Mutations in an antibody Fv directed at TonB

The Fv covered a patch of the energy transducer TonB from Betaproteobacteria made up of several strands, their neighbouring loops and one side of a helix. This surface mixed nonpolar side chains with acidic and basic ones. All complexes were modelled, and the binding outcomes drawn from them were predictions rather than measurements.

Target sequence: MVDPSKCGKPPYPSASQRNEEEGVVTLAFLIGVDGTVLDAKVQKSSGYPELDKAARDGLSLCKFKPATVDGAPEQSWTKMQYVWKLQ

Starting design: VH: EVQLVESGGGLIQPGGSLRLSCSASEFDIDLYAMTWVRQAPGKGLEWVSIIFTARKTGYADSVKGRFSISRDDSRNTLYLQMNSLRAEDTAVYYCARIESNTNPPRPSLWLDIWGQGTMVTVSS VL: QSALTQPPSASGSPGQSVTISCTGTRSDIRDQLGVSWYQQHPGKAPKLIISENSKRPSGVPARFSGSKSGNRASLTVSGLQTEDEADYYCSSNDLREPKIVFGTGTKVTVL

Backbone model:
Amino acid sequence: MVDPSKCGKPPYPSASQRNEEEGVVTLAFLIGVDGTVLDAKVQKSSGYPELDKAARDGLSLCKFKPATVDGAPEQSWTKMQYVWKLQ
Amino acid sequence: EVQLVESGGGLIQPGGSLRLSCSASEFDIDLYAMTWVRQAPGKGLEWVSIIFTARKTGYADSVKGRFSISRDDSRNTLYLQMNSLRAEDTAVYYCARIESNTNPPRPSLWLDIWGQGTMVTVSS
Amino acid sequence: QSALTQPPSASGSPGQSVTISCTGTRSDIRDQLGVSWYQQHPGKAPKLIISENSKRPSGVPARFSGSKSGNRASLTVSGLQTEDEADYYCSSNDLREPKIVFGTGTKVTVL
């Protein structure tokens, strides 16, 4: 339920790119009633802290559809995987 | 050890202002939502304010418009600016760290680390 | 002001069990929301003893247990010891506004 037009791809950290680090980070985002990210936590590390932080910080700028109960928005955690892959 | 230490309490006249600080040790506050809770003498716990990592804030109705929560992640410190103080604001003020279960993600929030408290007395 | 309702006091002799209720409205204690419990000795800060209805943090004795059914949560202190004499508070959060709610508090006395 992420709309990528609301945020860009996180930039590849320069040190991680030079060291050819890749991996998958799983993030948990607390989504507010207005669809903004309130909090973000690394649920499962990619194995590289710099990749984890770059994904967390970059994807926290995204706008999400808030969860609804009885037609009204509510705060909710959602999880998202981000794949760091070099071209 | 993981620790929170409040400071900035004291005696102030009604209508005055104080700023409380909460310094964190052995963990990085930029990873957590943070909260203030107060306790008037002989009374129970009353939630005051929350600030999320993205800086969204929430306030109890009793303090809205008078209190402002903020964080300085570079100093690892949480703040509570208290303006237009009243006698009913007299309390011990605690800061606390908010924790949650994210594996799997669950909506519950709880206060896993508490500071020792700082006393604010509002009296003429 | 919405507060979770607790009995003002409870008591027991050493070795007995004491159970404290925490009752809210549906929006305060929803099926997917957990209740947390805090212990506070006189002059001290509160300490987390139960999260997510029944989870004990490391270092909390197994004689502390919690449960939830409907809009009612319970904390049970079994094998009561003198150091269990304290104030106990339940708490939950809201999903529509960024706020936390505490219970009214229960003073447990060990006879």
């Amino acid at each position: 339920m992420v709309d990528p037009s609301k945020c860009g791809k996180p930039p590849y950290p320069s040190a991680s790119q030079r060291n050819e680090e890749e991996g998958v980070v799983t993030l948990a985002f607390l989504i507010g009633v207005d669809g903004t990210v309130l909090d973000a936590k690394v649920q499962k590390s990619s194995g590289y802290p710099e990749l984890d932080k770059a994904a967390r910080d970059g994807l926290s700028l995204c706008k999400f559809k808030p969860a609804t109960v009885d037609g009204a928005p509510e705060q909710s955690w959602t999880k998202m995987q981000y794949v760091w892959k070099l071209q | 050890e993981v620790q929170l230490v409040e400071s900035g309490g004291g005696l102030i006249q009604p209508g005055g202002s104080l700023r409380l600080s909460c310094s964190a040790s052995e963990f990085d506050i930029d990873l957590y939502a943070m909260t203030w809770v107060r306790q008037a003498p002989g009374k129970g716990l009353e939630w005051v304010s929350i600030i999320f990592t993205a800086r969204k804030t929430g306030y109890a109705d009793s303090v809205k418009g008078r209190f402002s929560i903020s964080r300085d992640d570079s100093r690892n410190t949480l703040y509570l600016q208290m303006n237009s103080l009243r006698a009913e604001d007299t309390a011990v003020y605690y800061c606390a760290r908010i924790e949650s279960n994210t594996n799997p993600p669950r909506p519950s929030l709880w206060l896993d680390i508490w500071g020792q408290g700082t006393m604010v007395t509002v009296s003429s | 002001q919405s507060a979770l309702t607790q009995p003002p006091s409870a008591s027991g002799s050493p070795g007995q069990s004491v159970t404290i209720s925490c009752t809210g409205t549906r929006s305060d204690i929803r099926d997917q929301l957990g209740v947390s419990w805090y212990q506070q000795h006189p002059g001290k800060a509160p300490k987390l003893i139960i999260s997510e209805n029944s989870k004990r943090p490391s270092g909390v004795p197994a004689r502390f247990s919690g449960s939830k059914s409907g809009n009612r949560a319970s904390l049970t202190v079994s094998g009561l010891q003198t150091e269990d004499e304290a104030d106990y508070y339940c708490s939950s959060n809201d999903l529509r506004e960024p706020k936390i709610v505490f219970g009214t508090g229960t003073k447990v006395t060990v006879l």

Binder residues carry the prefix HC (heavy chain) or LC (light chain), and unprefixed residues belong to TonB. Numbering is sequential along each chain. The starting design served as the first working design.

Trial 1 introduced HC L31S and LC L95E, and the predicted interaction suffered. LC Leu95 had rested against Glu74 and formed a backbone hydrogen bond with Gln75. Glutamate kept both contacts but put a negative charge beside Glu74, a likely source of repulsion. HC position 31 remained peripheral, while HC Thr53 lost its backbone bond to Leu38. Neither mutation was kept.

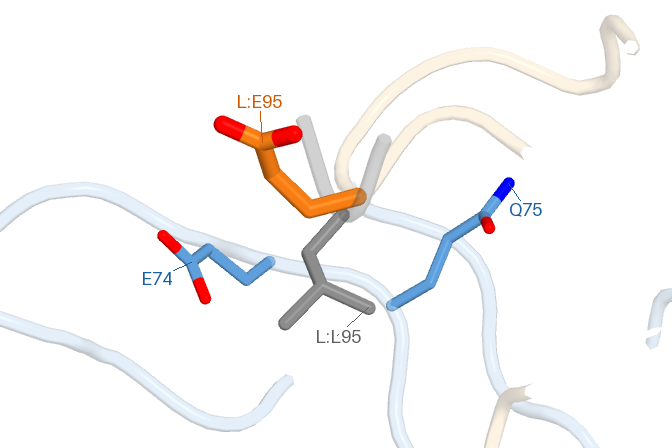
LC L95E beside Glu74 and Gln75, with the old side chain gray, the new one orange and target residues blue. Only one of the repeated predictions is pictured each time, with dashes for its possible hydrogen bonds; a bond that most other predictions lack is treated as absent in the text.

Trial 2, with HC T53K and LC R96V, was predicted to bind far more loosely than the working design and was discarded. HC Thr53 in CDR-H2 had hydrogen-bonded to Leu38 and Asp39, and LC Arg96 in CDR-L3 had formed a salt bridge with Glu74. The variant could not be placed reliably, but lysine probably fitted poorly in place of the short threonine, and valine offered no charge.

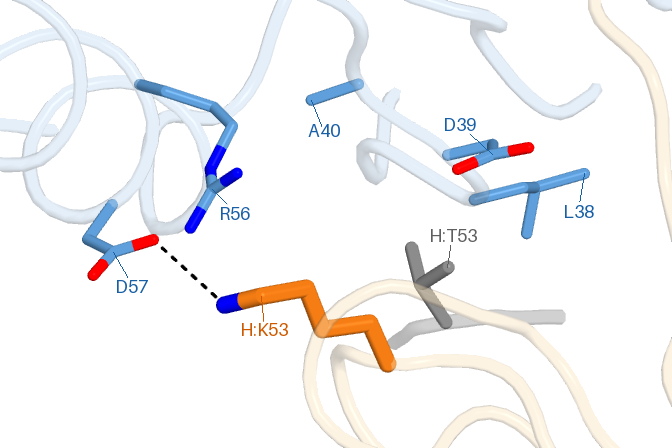
HC T53K near Leu38, Asp39 and Arg56.

Carrying HC F52L, HC P107M and LC D94Q in trial 3, the binder was severely impaired in predicted binding and was set aside. HC Phe52 had lain against Leu30, Leu38 and Asp39, whereas the other two residues only grazed TonB. Loss of the aromatic ring was a plausible cause, though no dependable complex emerged.

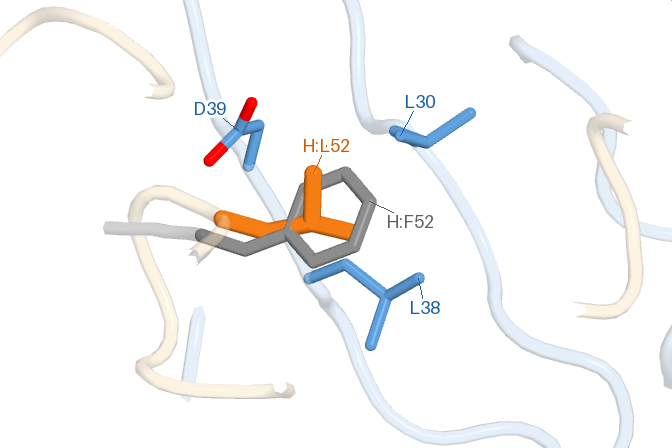
HC F52L, overlaid on the earlier pose, with Leu30, Leu38 and Asp39.

With HC T53E, LC D94S and LC L95G in trial 4, the modelled interaction was badly undermined. The binder's placement was uncertain, but glutamate would have replaced a hydrogen-bond partner of Asp39 with a like charge, and glycine would have removed the side chain resting on Glu74. The working design stood.

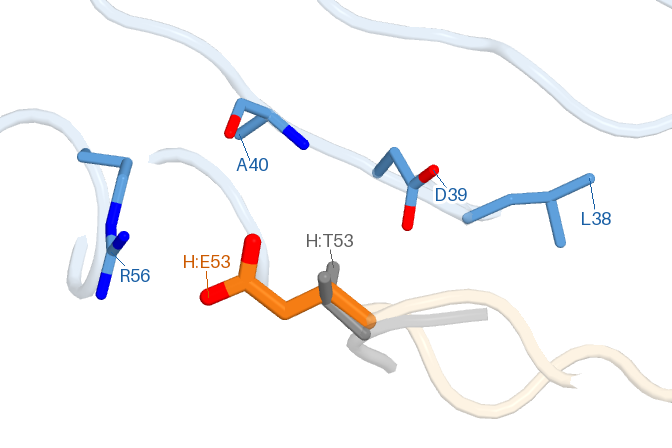
HC T53E, overlaid on the earlier pose, with Leu38, Asp39, Ala40 and Arg56.

In trial 5, HC S100D and LC R96E made predicted binding much worse and were rejected. HC Ser100 had contacted Trp77, and LC Arg96 had paired with Glu74. No trustworthy arrangement was found, so repulsion from Glu74 and a poor fit of aspartate against tryptophan remained inferences.

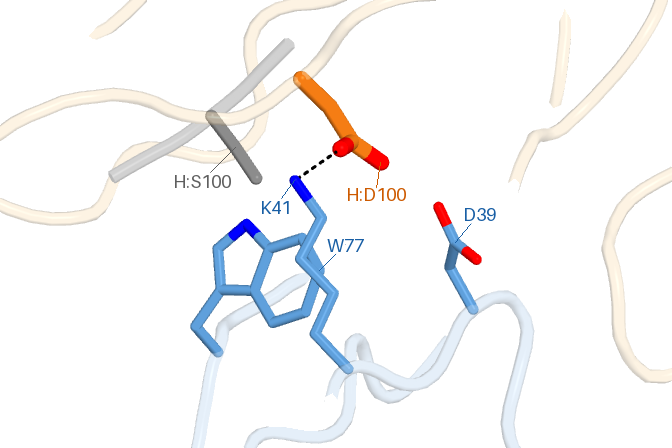
HC S100D with Asp39, Lys41 and Trp77.

Trial 6 combined HC T53I with LC R30Q, and the predicted interaction suffered greatly. Isoleucine kept threonine's branching without the hydroxyl that had bonded to Leu38 and Asp39. Glutamine lacked the charge for the salt bridge between LC Arg30 and Glu74. Either loss could have mattered, but the geometry was unresolved and the pair was dropped.

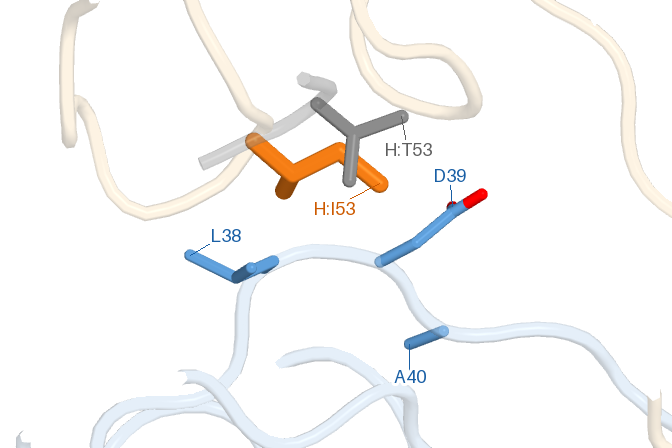
HC T53I with Leu38, Asp39 and Ala40.

Trial 7, with LC D31P and LC L33D, was predicted to bind more tightly and became the working design. Neither CDR-L1 position touched TonB consistently, before or after. In CDR-H3, HC Pro105 traded packing against Trp77 for a backbone hydrogen bond, HC Pro107 gained contact with Leu30, HC Thr102 switched to bonding Gln43 through its side chain, and HC Ser100 eased off Trp77. The benefit was presumably indirect, perhaps through loop shape.

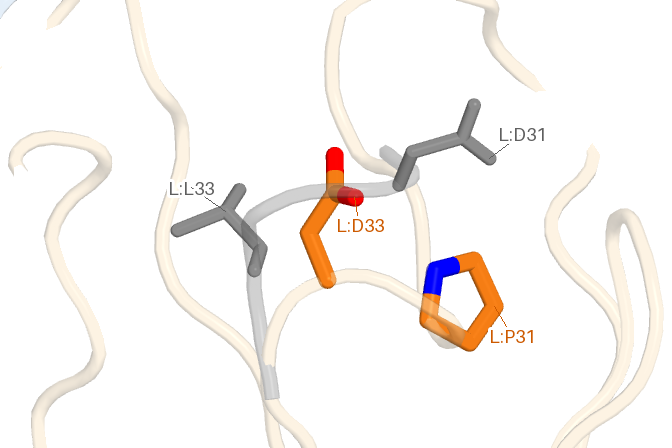
LC D31P and LC L33D, with the old binder overlaid on the new pose and no target residue close enough to show.

Carrying HC D30E, HC R55G and HC T102P in trial 8, the binder improved in predicted binding, and all three were retained. HC Pro102 gave up threonine's hydrogen bond to Gln43 but packed against that residue as well as Ala28, Lys41 and Trp77, and its ring may have stiffened the loop. HC Glu30 kept the salt bridge to Lys53 and lost the one to Arg56. HC position 55 had no lasting contact in either form, though nearby HC Thr53 gained a bond to the Leu38 backbone. The individual contributions could not be separated.

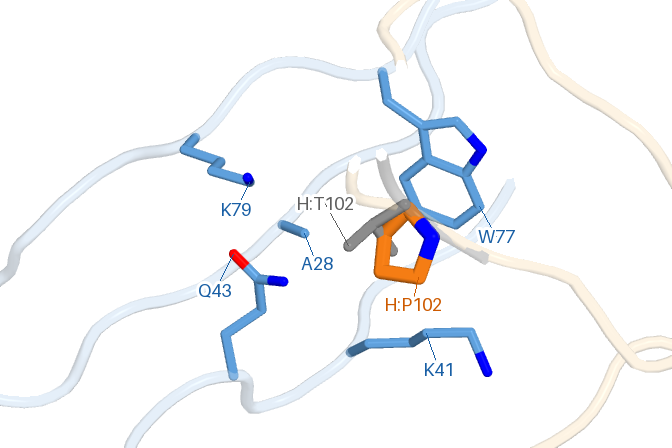
HC T102P among Ala28, Lys41, Gln43 and Trp77.

With HC F52P, HC S100P and HC P102G in trial 9, the computed interaction was greatly weakened, and the variant was abandoned. It had no well-defined binding mode. The mutations removed the rings that had covered Leu30 and Leu38 at one site and Ala28 and Trp77 at another, and the new prolines may have distorted both loops.

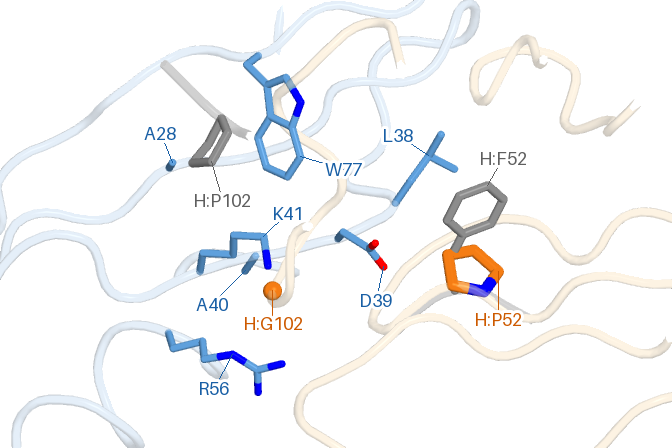
HC P102G and HC F52P, overlaid on the earlier pose, with Ala28, Leu38, Asp39, Lys41 and Trp77.

In trial 10, HC L31W, HC A33K and HC P102L made predicted binding far worse and were not kept. Two marginal positions gained contacts: HC Trp31 lay against Ala40, Lys41, Val42 and Arg56, and HC Lys33 formed a salt bridge with Asp39. However, HC Leu102 lost proline's packing against Ala28 and Gln43, HC Asn103 lost its bond to Gln43, and HC Lys56 lost its salt bridge to Asp34. The bulkier residues may have disturbed the existing fit.

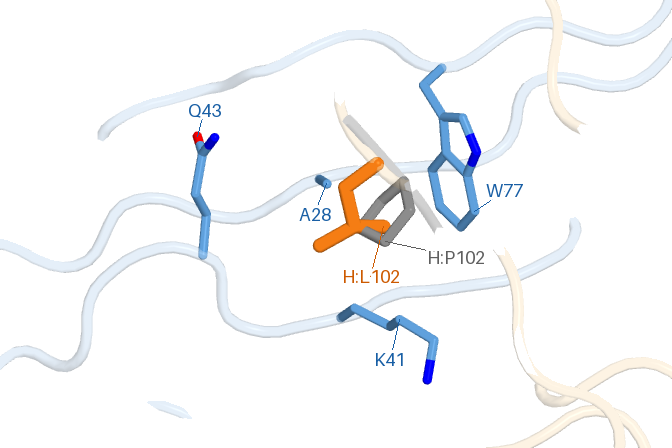
HC P102L among Ala28, Lys41, Gln43 and Trp77.

Trial 11 introduced HC L31Y and HC P102A, and the predicted interaction deteriorated. Tyrosine made fuller contact with Arg56 than leucine had, but alanine retained only Trp77 among proline's partners. HC Asn103 again lost its bond to Gln43, and HC Glu30 paired with Arg56 while approaching the like-charged Asp57. The losses apparently outweighed the gains, and the working design stood.

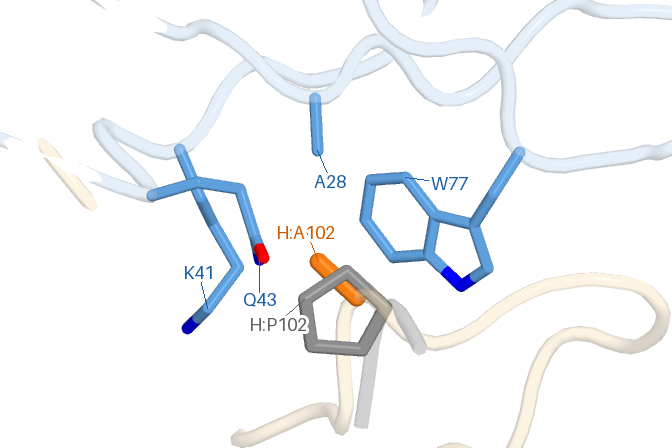
HC P102A among Ala28, Lys41, Gln43 and Trp77.

Trial 12, with HC F52L, HC N103V and LC R96L, was expected to bind far more loosely and was discarded. No reliable complex was obtained. The mutations removed the aromatic ring over Leu30 and Leu38, the amide that bonded to Gln43 and Lys79, and a charge paired with Glu74, any of which could have contributed.

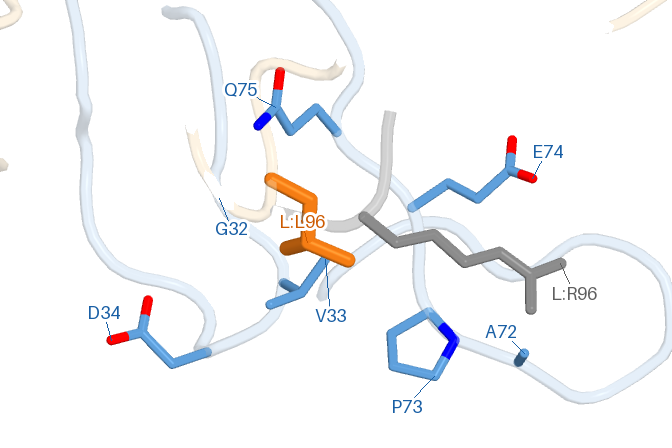
LC R96L, overlaid on the earlier pose, near Val33, Pro73, Glu74 and Gln75.

Carrying HC R106Y, LC D94G and LC R96H in trial 13, the binder was impaired in predicted binding and was not taken forward. Both arginines had formed salt bridges with Glu74. HC Tyr106 merely brushed Trp77, while LC His96 lay against Glu74 and bonded to the Pro73 backbone, and LC Gly94 added a backbone bond to Gln75. These contacts seemed not to compensate for the lost charge pairs.

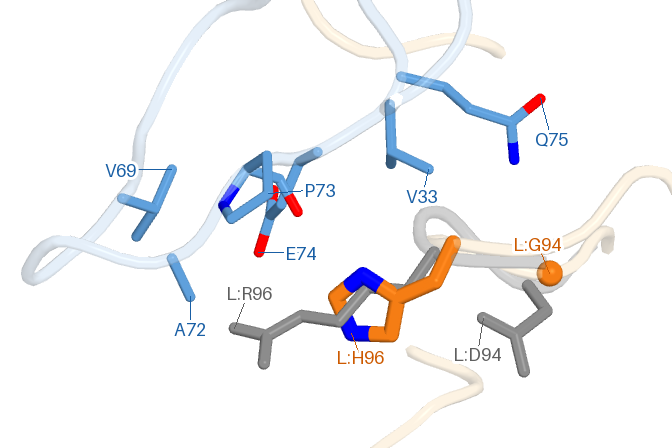
LC R96H and LC D94G near Pro73, Glu74 and Gln75.

With HC F52L, HC S100P and LC R96N in trial 14, the modelled interaction was severely undermined, and the set was rejected. The binder's position was again uncertain. HC Ser100 had made only glancing contact, so the lost aromatic packing and Glu74 salt bridge were likely factors, although proline might also have bent CDR-H3.

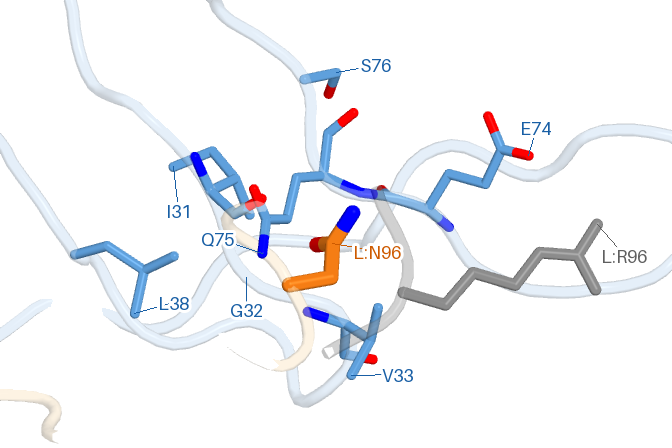
LC R96N, overlaid on the earlier pose, near Val33, Glu74 and Gln75.

In trial 15, HC A54F and HC P104K made predicted binding better and entered the working design. HC Ala54 had packed only against Leu38. Phenylalanine kept the backbone bond to Leu38 and reached Val37, Asp39 and Ala40, along with Arg56 and Ser60 on the helix. HC Lys104, like the proline before it, hardly met Trp77. HC Ser100 gained packing and a hydrogen bond with Trp77, while HC Phe52 and HC Thr53 shed some contacts. The new aromatic surface was a plausible explanation, but neither mutation was tested alone.

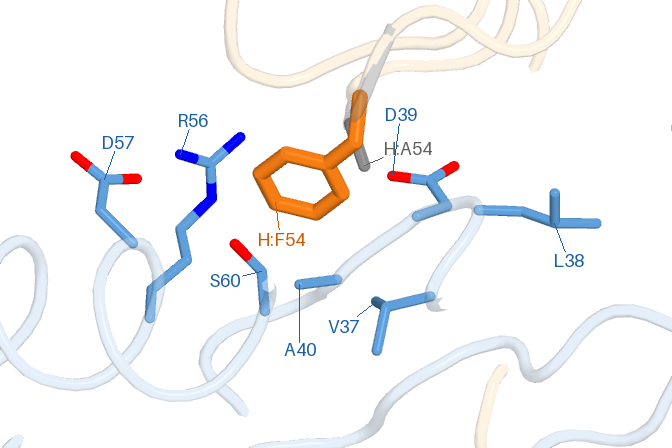
HC A54F with Val37, Leu38, Asp39, Ala40, Arg56 and Ser60.

Trial 16 combined HC L31M, HC Y32F and LC R30L, and the predicted interaction was essentially unaffected. Methionine settled against Arg56, which leucine had only skimmed, and HC position 32 stayed at the fringe of Lys41. LC Leu30 lost the salt bridge to Glu74, but HC Arg106 formed one, perhaps in compensation. The mutations were not adopted.

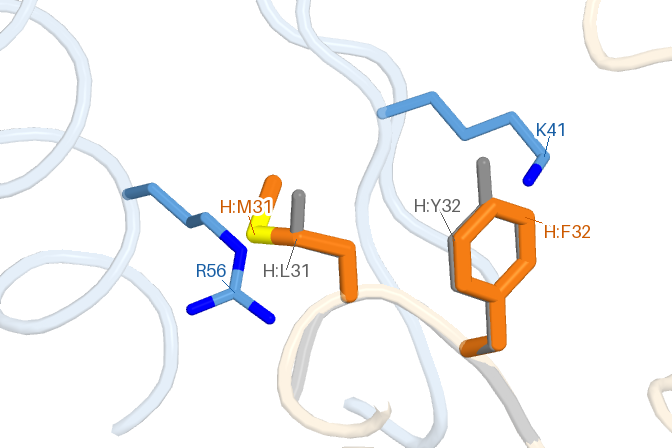
HC L31M and HC Y32F with Lys41 and Arg56.

The best design overall came from trial 15 and was predicted to bind far better than the start, with a confidently modelled interface. It carried HC D30E, HC A54F, HC R55G, HC T102P, HC P104K, LC D31P and LC L33D.

Final design: VH: EVQLVESGGGLIQPGGSLRLSCSASEFDIELYAMTWVRQAPGKGLEWVSIIFTFGKTGYADSVKGRFSISRDDSRNTLYLQMNSLRAEDTAVYYCARIESNPNKPRPSLWLDIWGQGTMVTVSS VL: QSALTQPPSASGSPGQSVTISCTGTRSDIRPQDGVSWYQQHPGKAPKLIISENSKRPSGVPARFSGSKSGNRASLTVSGLQTEDEADYYCSSNDLREPKIVFGTGTKVTVL

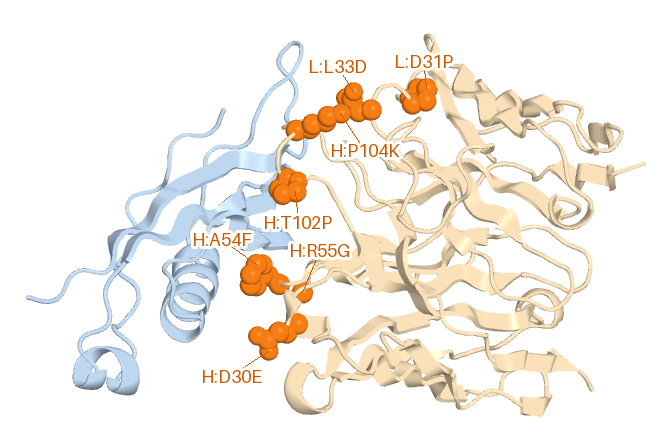
The final complex, with TonB pale blue, the binder pale orange and side chains that differ from the start as orange spheres.

Because mutations always came in groups, preferences at single positions were inferred. Along the strand containing Leu38 and Asp39, the predictions favoured aromatic rings at HC positions 52 and 54 flanking a small hydrogen-bonding threonine at HC position 53. Around Trp77 and Gln43, they favoured proline at HC position 102 and a polar amide at HC position 103. Complementary charges completed the interface, with acidic HC positions 30 and 99 facing Lys53 and Lys41, and LC Arg96 facing Glu74 with support from LC Arg30 or HC Arg106. The predictions argued against replacing HC Phe52, HC Thr53 or LC Arg96, placing acidic side chains beside Glu74 or Asp39, and exchanging HC Pro102 for glycine, alanine or leucine, even when bulkier residues added contacts elsewhere.